User: How can a minibinder grip a surface that mixes acidic and basic side chains with exposed backbone and aromatic rings? My target is a DUF1876 family protein from Intrasporangiaceae, possibly a single domain of it.

Target: MKAQVGDRIILAGTRVDDPVRDGEVLEVKGSDGNAPYTVKWSDGHIGLVYPGPGAVMRVESGTGETPRAATTKTWRVQISVVEVGDNTRATAMFISDQPGQFSAEGDSHRSPSDDPRSTIGDEVAVARALRHLADTLLAQAESDIEAVTGTDAYVRPL

Starting binder: SILKEIADYLIELLRKLKEYSKKGLYDEYEEVYEEIMRLRFEFYDNIGDEEKFRKVKKAFRKLIRNVNSGEIYYMDYVAEVLKEVVQ

A model of the two together, with the target as the first chain:
């Protein structure tokens, strides 16, 4: 991630429920445009920031115009995992303020060669649930595009 | 036709998906599920009739929203829609 003085930075939190922050870069203390940055946040605080892995930064270089406020939305996924014998089922539920919630499930089966204390089954089941949830979101996006445009659509994941 | 060939293969994959679901063969299930998800786009690309395209799309959306419930109804439903569309 690289920025320069005058850029607007948007920093997403690394925890569920963390607020998203936006601000103006006042100083780049790292070399070659790298972190850390001194930032004046929109709430008026000035702080030093090291954007971590997975942080989302969008930089808008000035054209002499007033920067536009960023719109930030936070979505939450609740994951529950149930183990019964050698089988694991994960349920991933998309939680938002909008009507209708999306959920998806993933399943795994522990083989006799697996470590009985292993979380591998849980990890596989959760990964599968999340992949299925992604497909559900894309299906919803297709429906939403059709509702807005009045034309038939489909969305490829890649 | 190419469309009928893709449909016949998708129908066989849906049959396998249903069997793997019933047997709890989750690794095999996921392999077949991923192939179905990919091949549906090939089917979409080859279908020319707008009404048939819409019907097939909606059928796959129902399957996608319900594949995680363990219900086999939507696997059968998609298979029947594919048969109808390629007649």
């Amino acid at each position: 991630m690289k920025a320069q003085v005058g850029d607007r930075i948007i920093l997403a939190g690394t925890r569920v429920d963390d607020p998203v922050r936006d601000g103006e870069v006042l100083e780049v203390k790292g070399s070659d445009g790298n972190a850390p940055y001194t930032v004046k946040w929109s709430d008026g605080h000035i702080g030093l920031v090291y954007p971590g892995p997975g942080a989302v930064m969008r930089v808008e270089s000035g054209t002499g115009e007033t920067p536009r406020a960023a719109t930030t939305k936070t979505w939450r996924v609740q994951i529950s995992v149930v183990e019964v014998g050698d089988n694991t089922r994960a349920t991933a539920m998309f939680i938002s303020d909008q009507p209708g919630q999306f959920s998806a499930e993933g399943d795994s089966h522990r083989s006799p060669s697996d470590d009985p204390r292993s979380t591998i089954g849980d990890e596989v089941a959760v990964a599968r649930a999340l992949r299925h949830l992604a497909d559900t979101l894309l299906a919803q996006a297709e429906s939403d595009i059709e509702a807005v445009t009045g034309t038939d659509a489909y969305v490829r994941p890649l | 036709s190419i469309l009928k060939e893709i449909a016949d293969y998708l129908i066989e994959l849906l049959r396998k998906l249903k069997e793997y679901s019933k047997k709890g063969l989750y690794d095999e299930y996921e392999e077949v599920y991923e192939e179905i998800m990919r091949l549906r786009f090939e089917f979409y690309d080859n279908i020319g009739d707008e009404e048939k395209f819409r019907k097939v799309k909606k059928a796959f959306r129902k399957l996608i929203r319900n594949v995680n419930s363990g219900e086999i109804y939507y696997m059968d439903y998609v298979a029947e829609v594919l048969k109808e569309v390629v007649q």

Expert: It has to match charge locally while packing against the uncharged parts. Here the binder's second and third helices meet a site of helix, strand and loop. All structures and binding effects are computed, not measured. Each candidate mutates the template, the best binder so far.

User: The binder's E30 rests on the target's R128 and hydrogen-bonds to H132. My colleague thinks E30Y binds more poorly. Is that true?

Expert: Yes, far more poorly by prediction. No reliable pose emerges, so the new contacts are unknown. A bulky, neutral ring may fit badly in this basic patch.

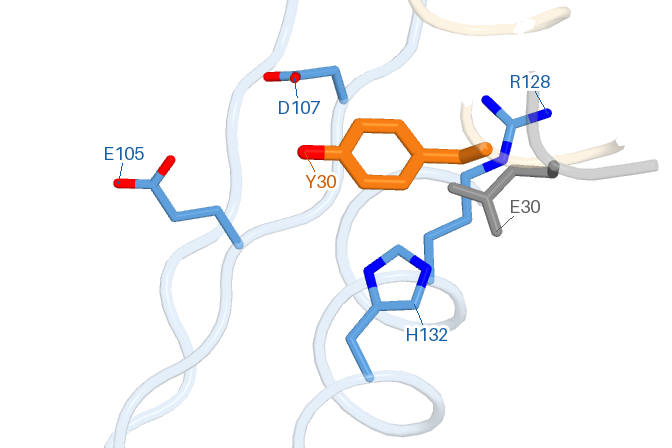
E30Y near target E105, D107, R128 and H132, with the old side chain gray, the new one orange and target residues blue. Dashes in these pictures mark polar contacts in a single prediction; the description keeps to bonds found in a majority of the models.

User: D45 bonds to the target's Y154 and R156, and R54 pairs with its D152. What does D45G/R54H do to the complex?

Expert: Nothing notable to its predicted strength. G45 has no lasting contact, while H54 hydrogen-bonds to D152. Neither original salt bridge seems essential.

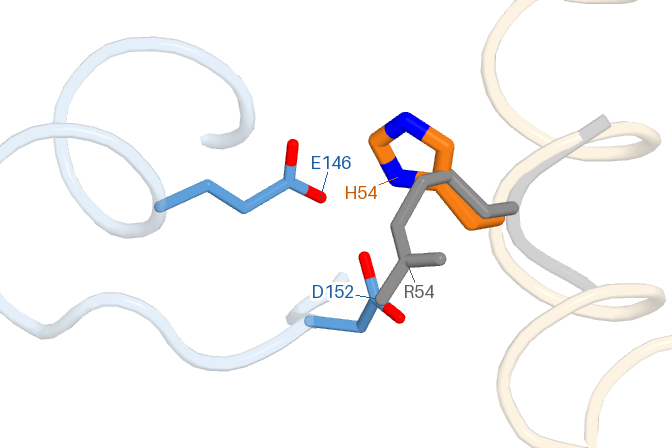
R54H with target E146 and D152.

User: M37 only grazes the target's D135. What would you anticipate from M37R?

Expert: A large predicted decline. R37 forms a salt bridge with D135 but also sits near the target's R131, and that repulsion may outweigh the gain.

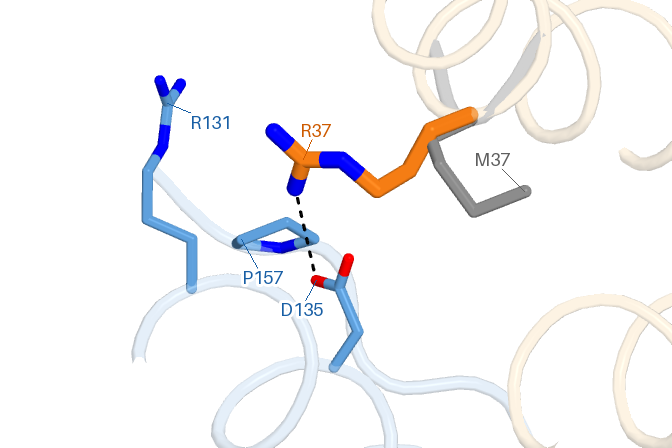
M37R with target R131, D135 and P157.

User: N68 lies against the target's E105. Is N68D better, worse or equivalent?

Expert: Worse, in the model, although D68 adds hydrogen bonds to the target's H132 and E105 backbone. Placing an acid beside a glutamate plausibly costs more than they return.

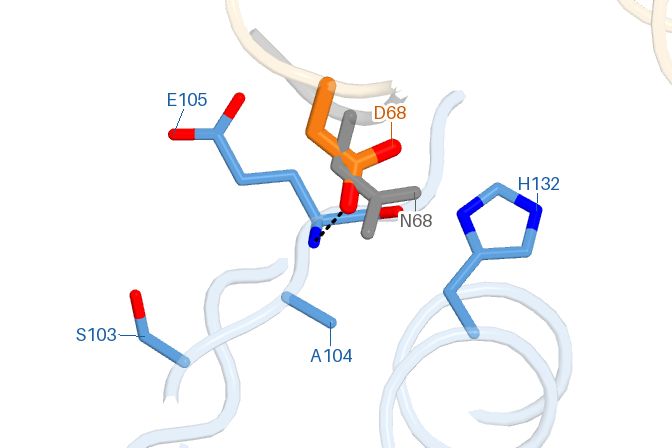
N68D with target S103, A104, E105 and H132.

User: E30D/F53H shortens the acid by the target's R128 and replaces a ring lying on its D152 and Y154. Is my colleague right to expect weaker binding?

Expert: Yes, the prediction is weaker. D30 pairs with target R128 and R131, and H53 hydrogen-bonds to D152, but the binder loses its Y33 bond to D135 and its R54 bridge to D152. Those losses may explain it, though neither mutation is isolated.

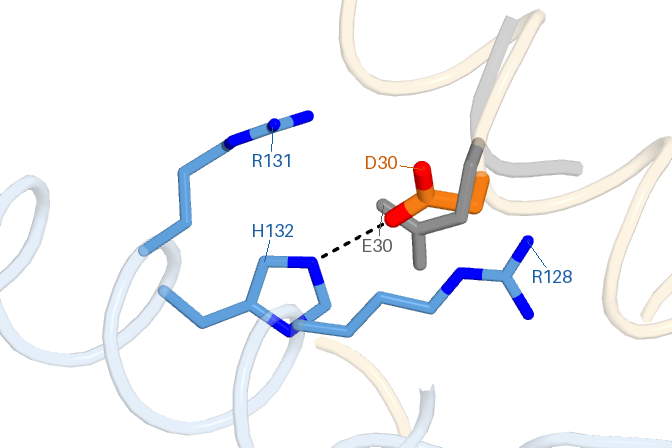
E30D with target R128, R131 and H132.

User: R61 lies along the target's A139, pairs with E142 and E146, and bonds to the A153 backbone. How does changing it along with E30, in E30V/R61T, affect the complex?

Expert: Predicted binding weakens greatly, with no trustworthy pose. Both short replacements lack the charge and reach of the originals, so either could be responsible.

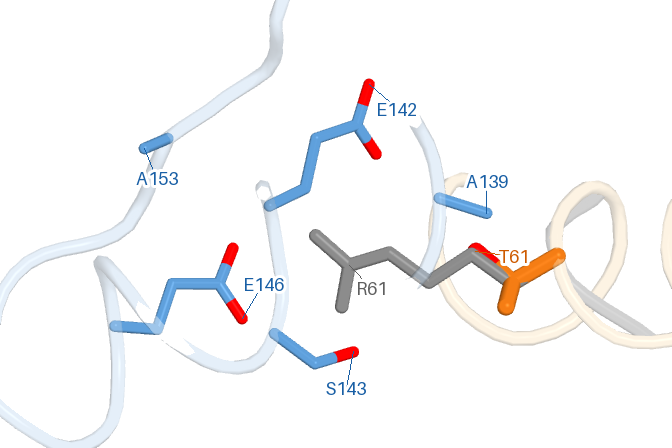
R61T, laid onto the earlier design's pose, with target A139, E142, S143, E146 and A153.

User: Y33 touches the target's H132 and hydrogen-bonds to D135, while E34 pairs with its R131. What should I expect from Y33F/E34Q?

Expert: A decline in predicted binding. F33 still meets H132 and Q34 rests on R131, but the hydrogen bond and salt bridge are gone, suggesting that packing alone is a poor substitute.

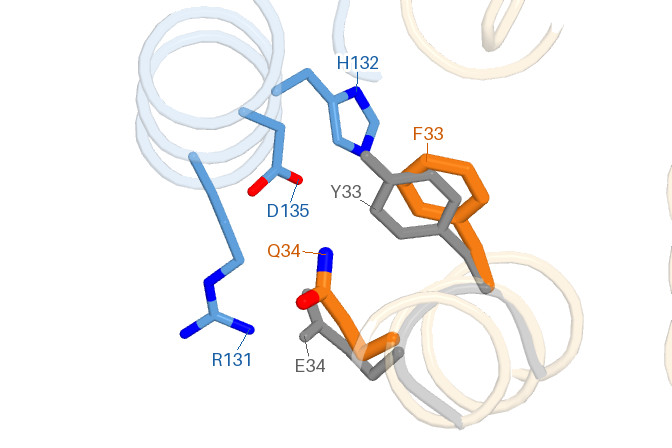
Y33F/E34Q with target R131, H132 and D135.

User: Evaluate E30N/Y44D, which changes the same glutamate and a tyrosine resting on the target's Y154.

Expert: A far worse binder, as modelled. N30 keeps touching target R128 but loses the H132 bond. D44 hydrogen-bonds to Y154, while the binder's D45 stops doing so and K57 loses its bridge to D152. The damage could come from either end.

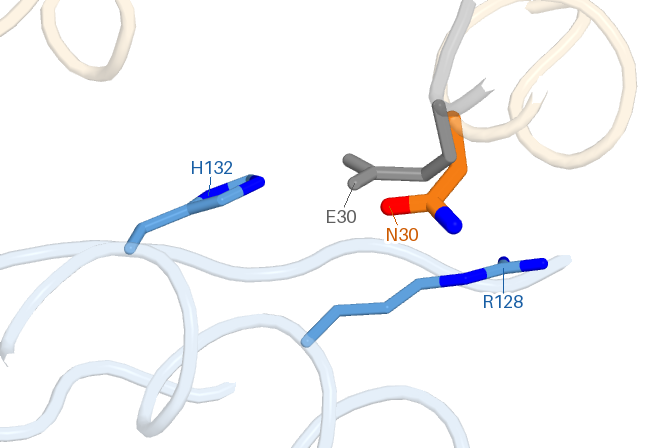
E30N with target R128 and H132.

User: K57 pairs with the target's E146 and D152 and bonds to the A153 backbone, whereas S69 just brushes E105. My colleague suspects K57L/S69R binds less well. Does it?

Expert: No, it is predicted to bind more strongly and becomes the template. L57 packs against target D152, A153 and Y154, while R69 still hardly reaches E105. Perhaps lysine's bonds scarcely repay the cost of shedding its water, but the mutations cannot be credited separately.

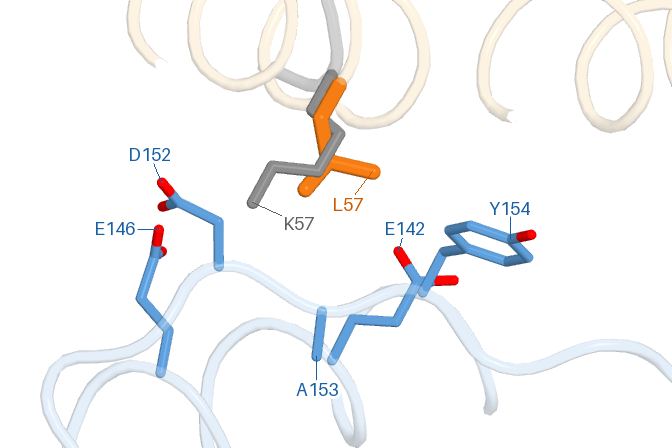
K57L with target E142, E146, D152, A153 and Y154.

User: In this template, R65 hydrogen-bonds to the target's Q140 and S143. What does E30Q/R65E, which also changes the acid by target R128, do to the complex?

Expert: It weakens predicted binding. Q30 preserves the contacts with R128 and H132 without the charge, and E65 falls out of contact. Either loss could matter.

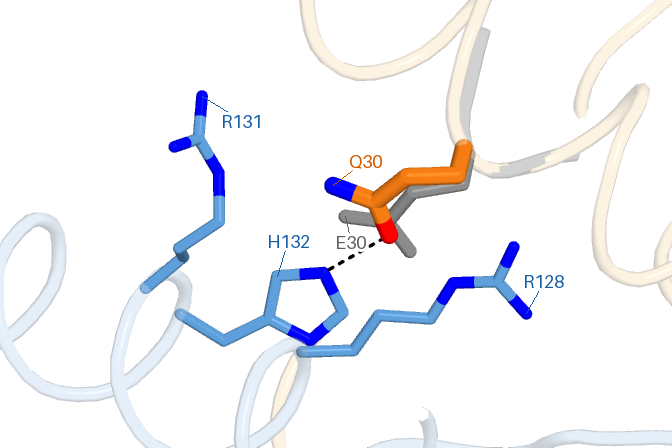
E30Q with target R128, R131 and H132.

User: Y26 covers the target's D107, S108 and H109. What do you anticipate from Y26E/R65E, with that same arginine replaced?

Expert: A large computed decline. E26 touches only D107, another acid, and E65 again has no stable partner. Since the previous candidate shares R65E and suffers less, losing the ring probably contributes.

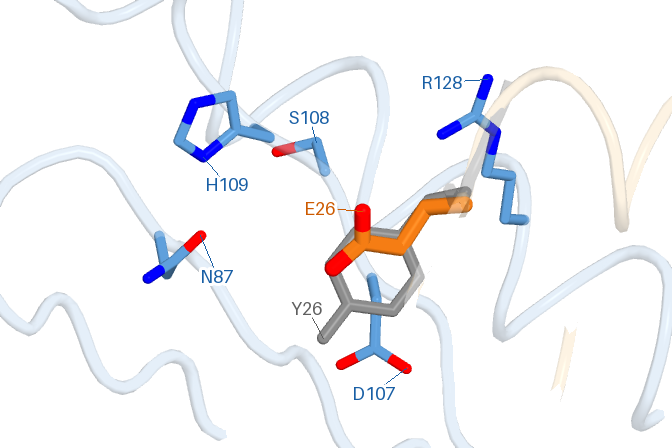
Y26E with target N87, D107, S108, H109 and R128.

User: K58 barely reaches the target's E146. How does K58R compare?

Expert: Equivalent, by prediction, so the template stays. R58 makes a salt bridge with E146, which may be too exposed to water to add much.

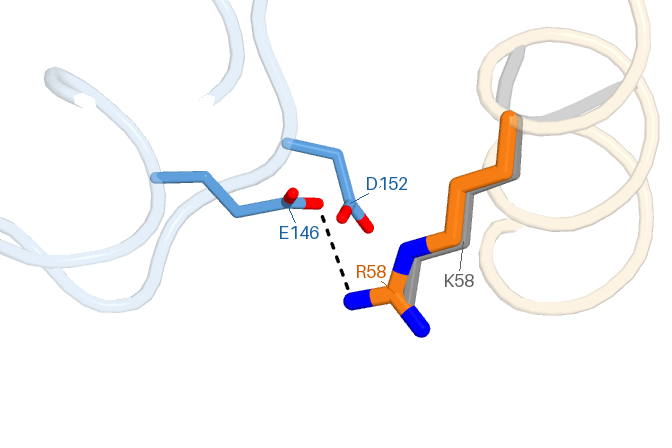
K58R with target E146 and D152.

User: Y44 and F53 both lean on the target's Y154, and F53 also on D152. Does Y44F/F53R bind more poorly, as my colleague believes?

Expert: No, predicted binding is comparable. F44 keeps the ring contact, so the hydroxyl seems dispensable. R53 trades packing for a salt bridge with D152, perhaps an even exchange.

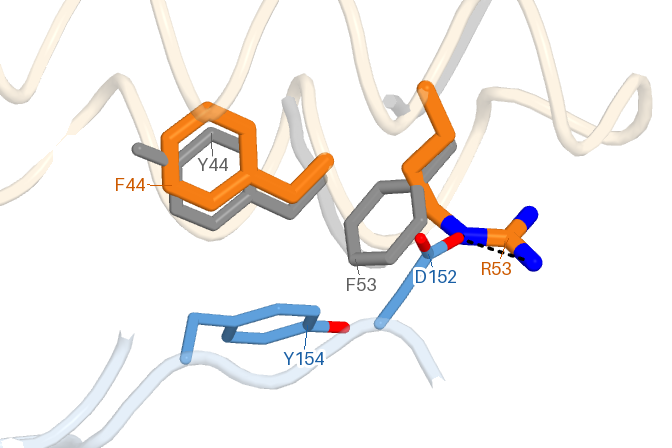
Y44F/F53R with target D152 and Y154.

User: E34 pairs with the target's R131 but sits near D135, and L57 lies on its D152 to Y154 stretch. What does E34I/L57A do to binding strength?

Expert: Nothing notable in the prediction. I34 packs against R131, and the binder's E30 takes over the salt bridge, possibly compensating. A57 loses contact, which cautions against attributing the earlier gain to leucine's packing.

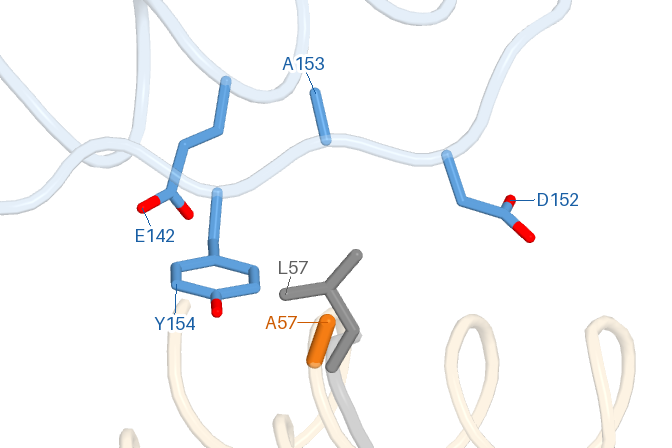
L57A with target E142, D152, A153 and Y154.

User: M75, in the fourth helix, makes no consistent contact with the target. What would you expect from M75I?

Expert: A predicted improvement, making this the template. I75 also stays clear of the target, but the binder's N68 gains hydrogen bonds to the backbone of target E105 and H132. Altered packing within the binder might shift the third helix, though I75's own contacts explain nothing.

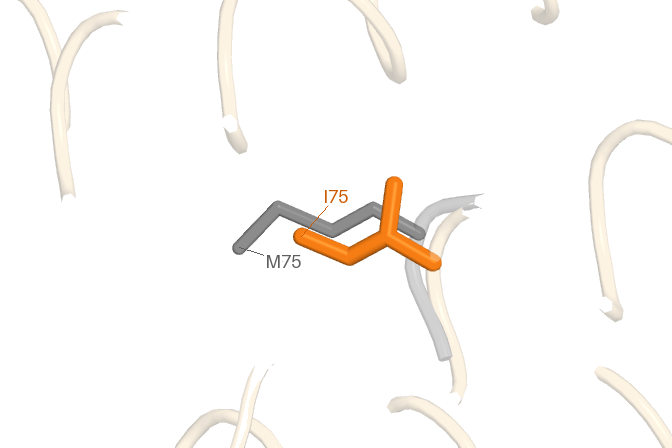
M75I, with no target residue close enough to draw.

User: Which design is best overall, and what does this target want?

Expert: The best carries K57L/S69R/M75I. It has a confidently modelled interface and is predicted to bind far better than the start.

Final binder: SILKEIADYLIELLRKLKEYSKKGLYDEYEEVYEEIMRLRFEFYDNIGDEEKFRKVLKAFRKLIRNVNRGEIYYIDYVAEVLKEVVQ

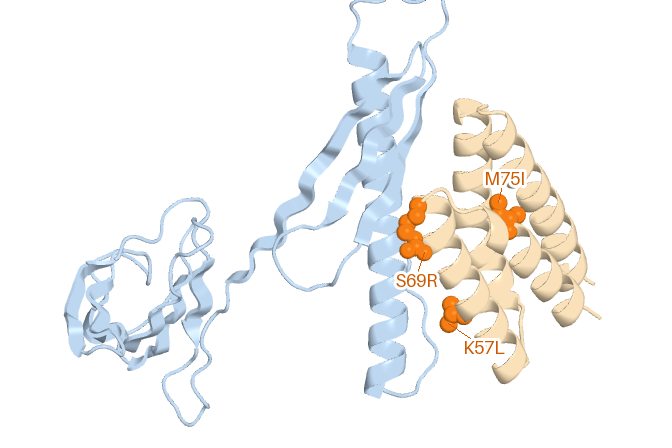
The final complex, with the target pale blue, the binder pale orange and side chains that differ from the start as orange spheres.

On the binder's second helix, the predictions favor glutamate at 30, facing target R128 and H132. Every candidate replacing it fares worse, although only tyrosine is tested alone. They also appear to favor an aromatic ring at 26 over target D107 and S108, tyrosine at 33 bonding to D135, and a ring at 44 against Y154. Binder D27 pairs with R128 and F41 covers Y154 to P157, but neither is varied.

On the third helix, they favor neutral asparagine at 68 by target E105. With less certainty, they favor arginine at 61 for E142 and E146, arginine at 65 by S143, and an uncharged residue at 57, accompanied by R69. Isoleucine at 75 seems to help indirectly, while binder positions 34, 45, 53, 54 and 58 tolerate some substitutions.

Avoid placing like charges together, as with arginine at 37 near target R131 or acids at 26 and 68 near D107 and E105. An added salt bridge or hydrogen bond is no guarantee of stronger predicted binding, because the surrounding charges have to suit it too.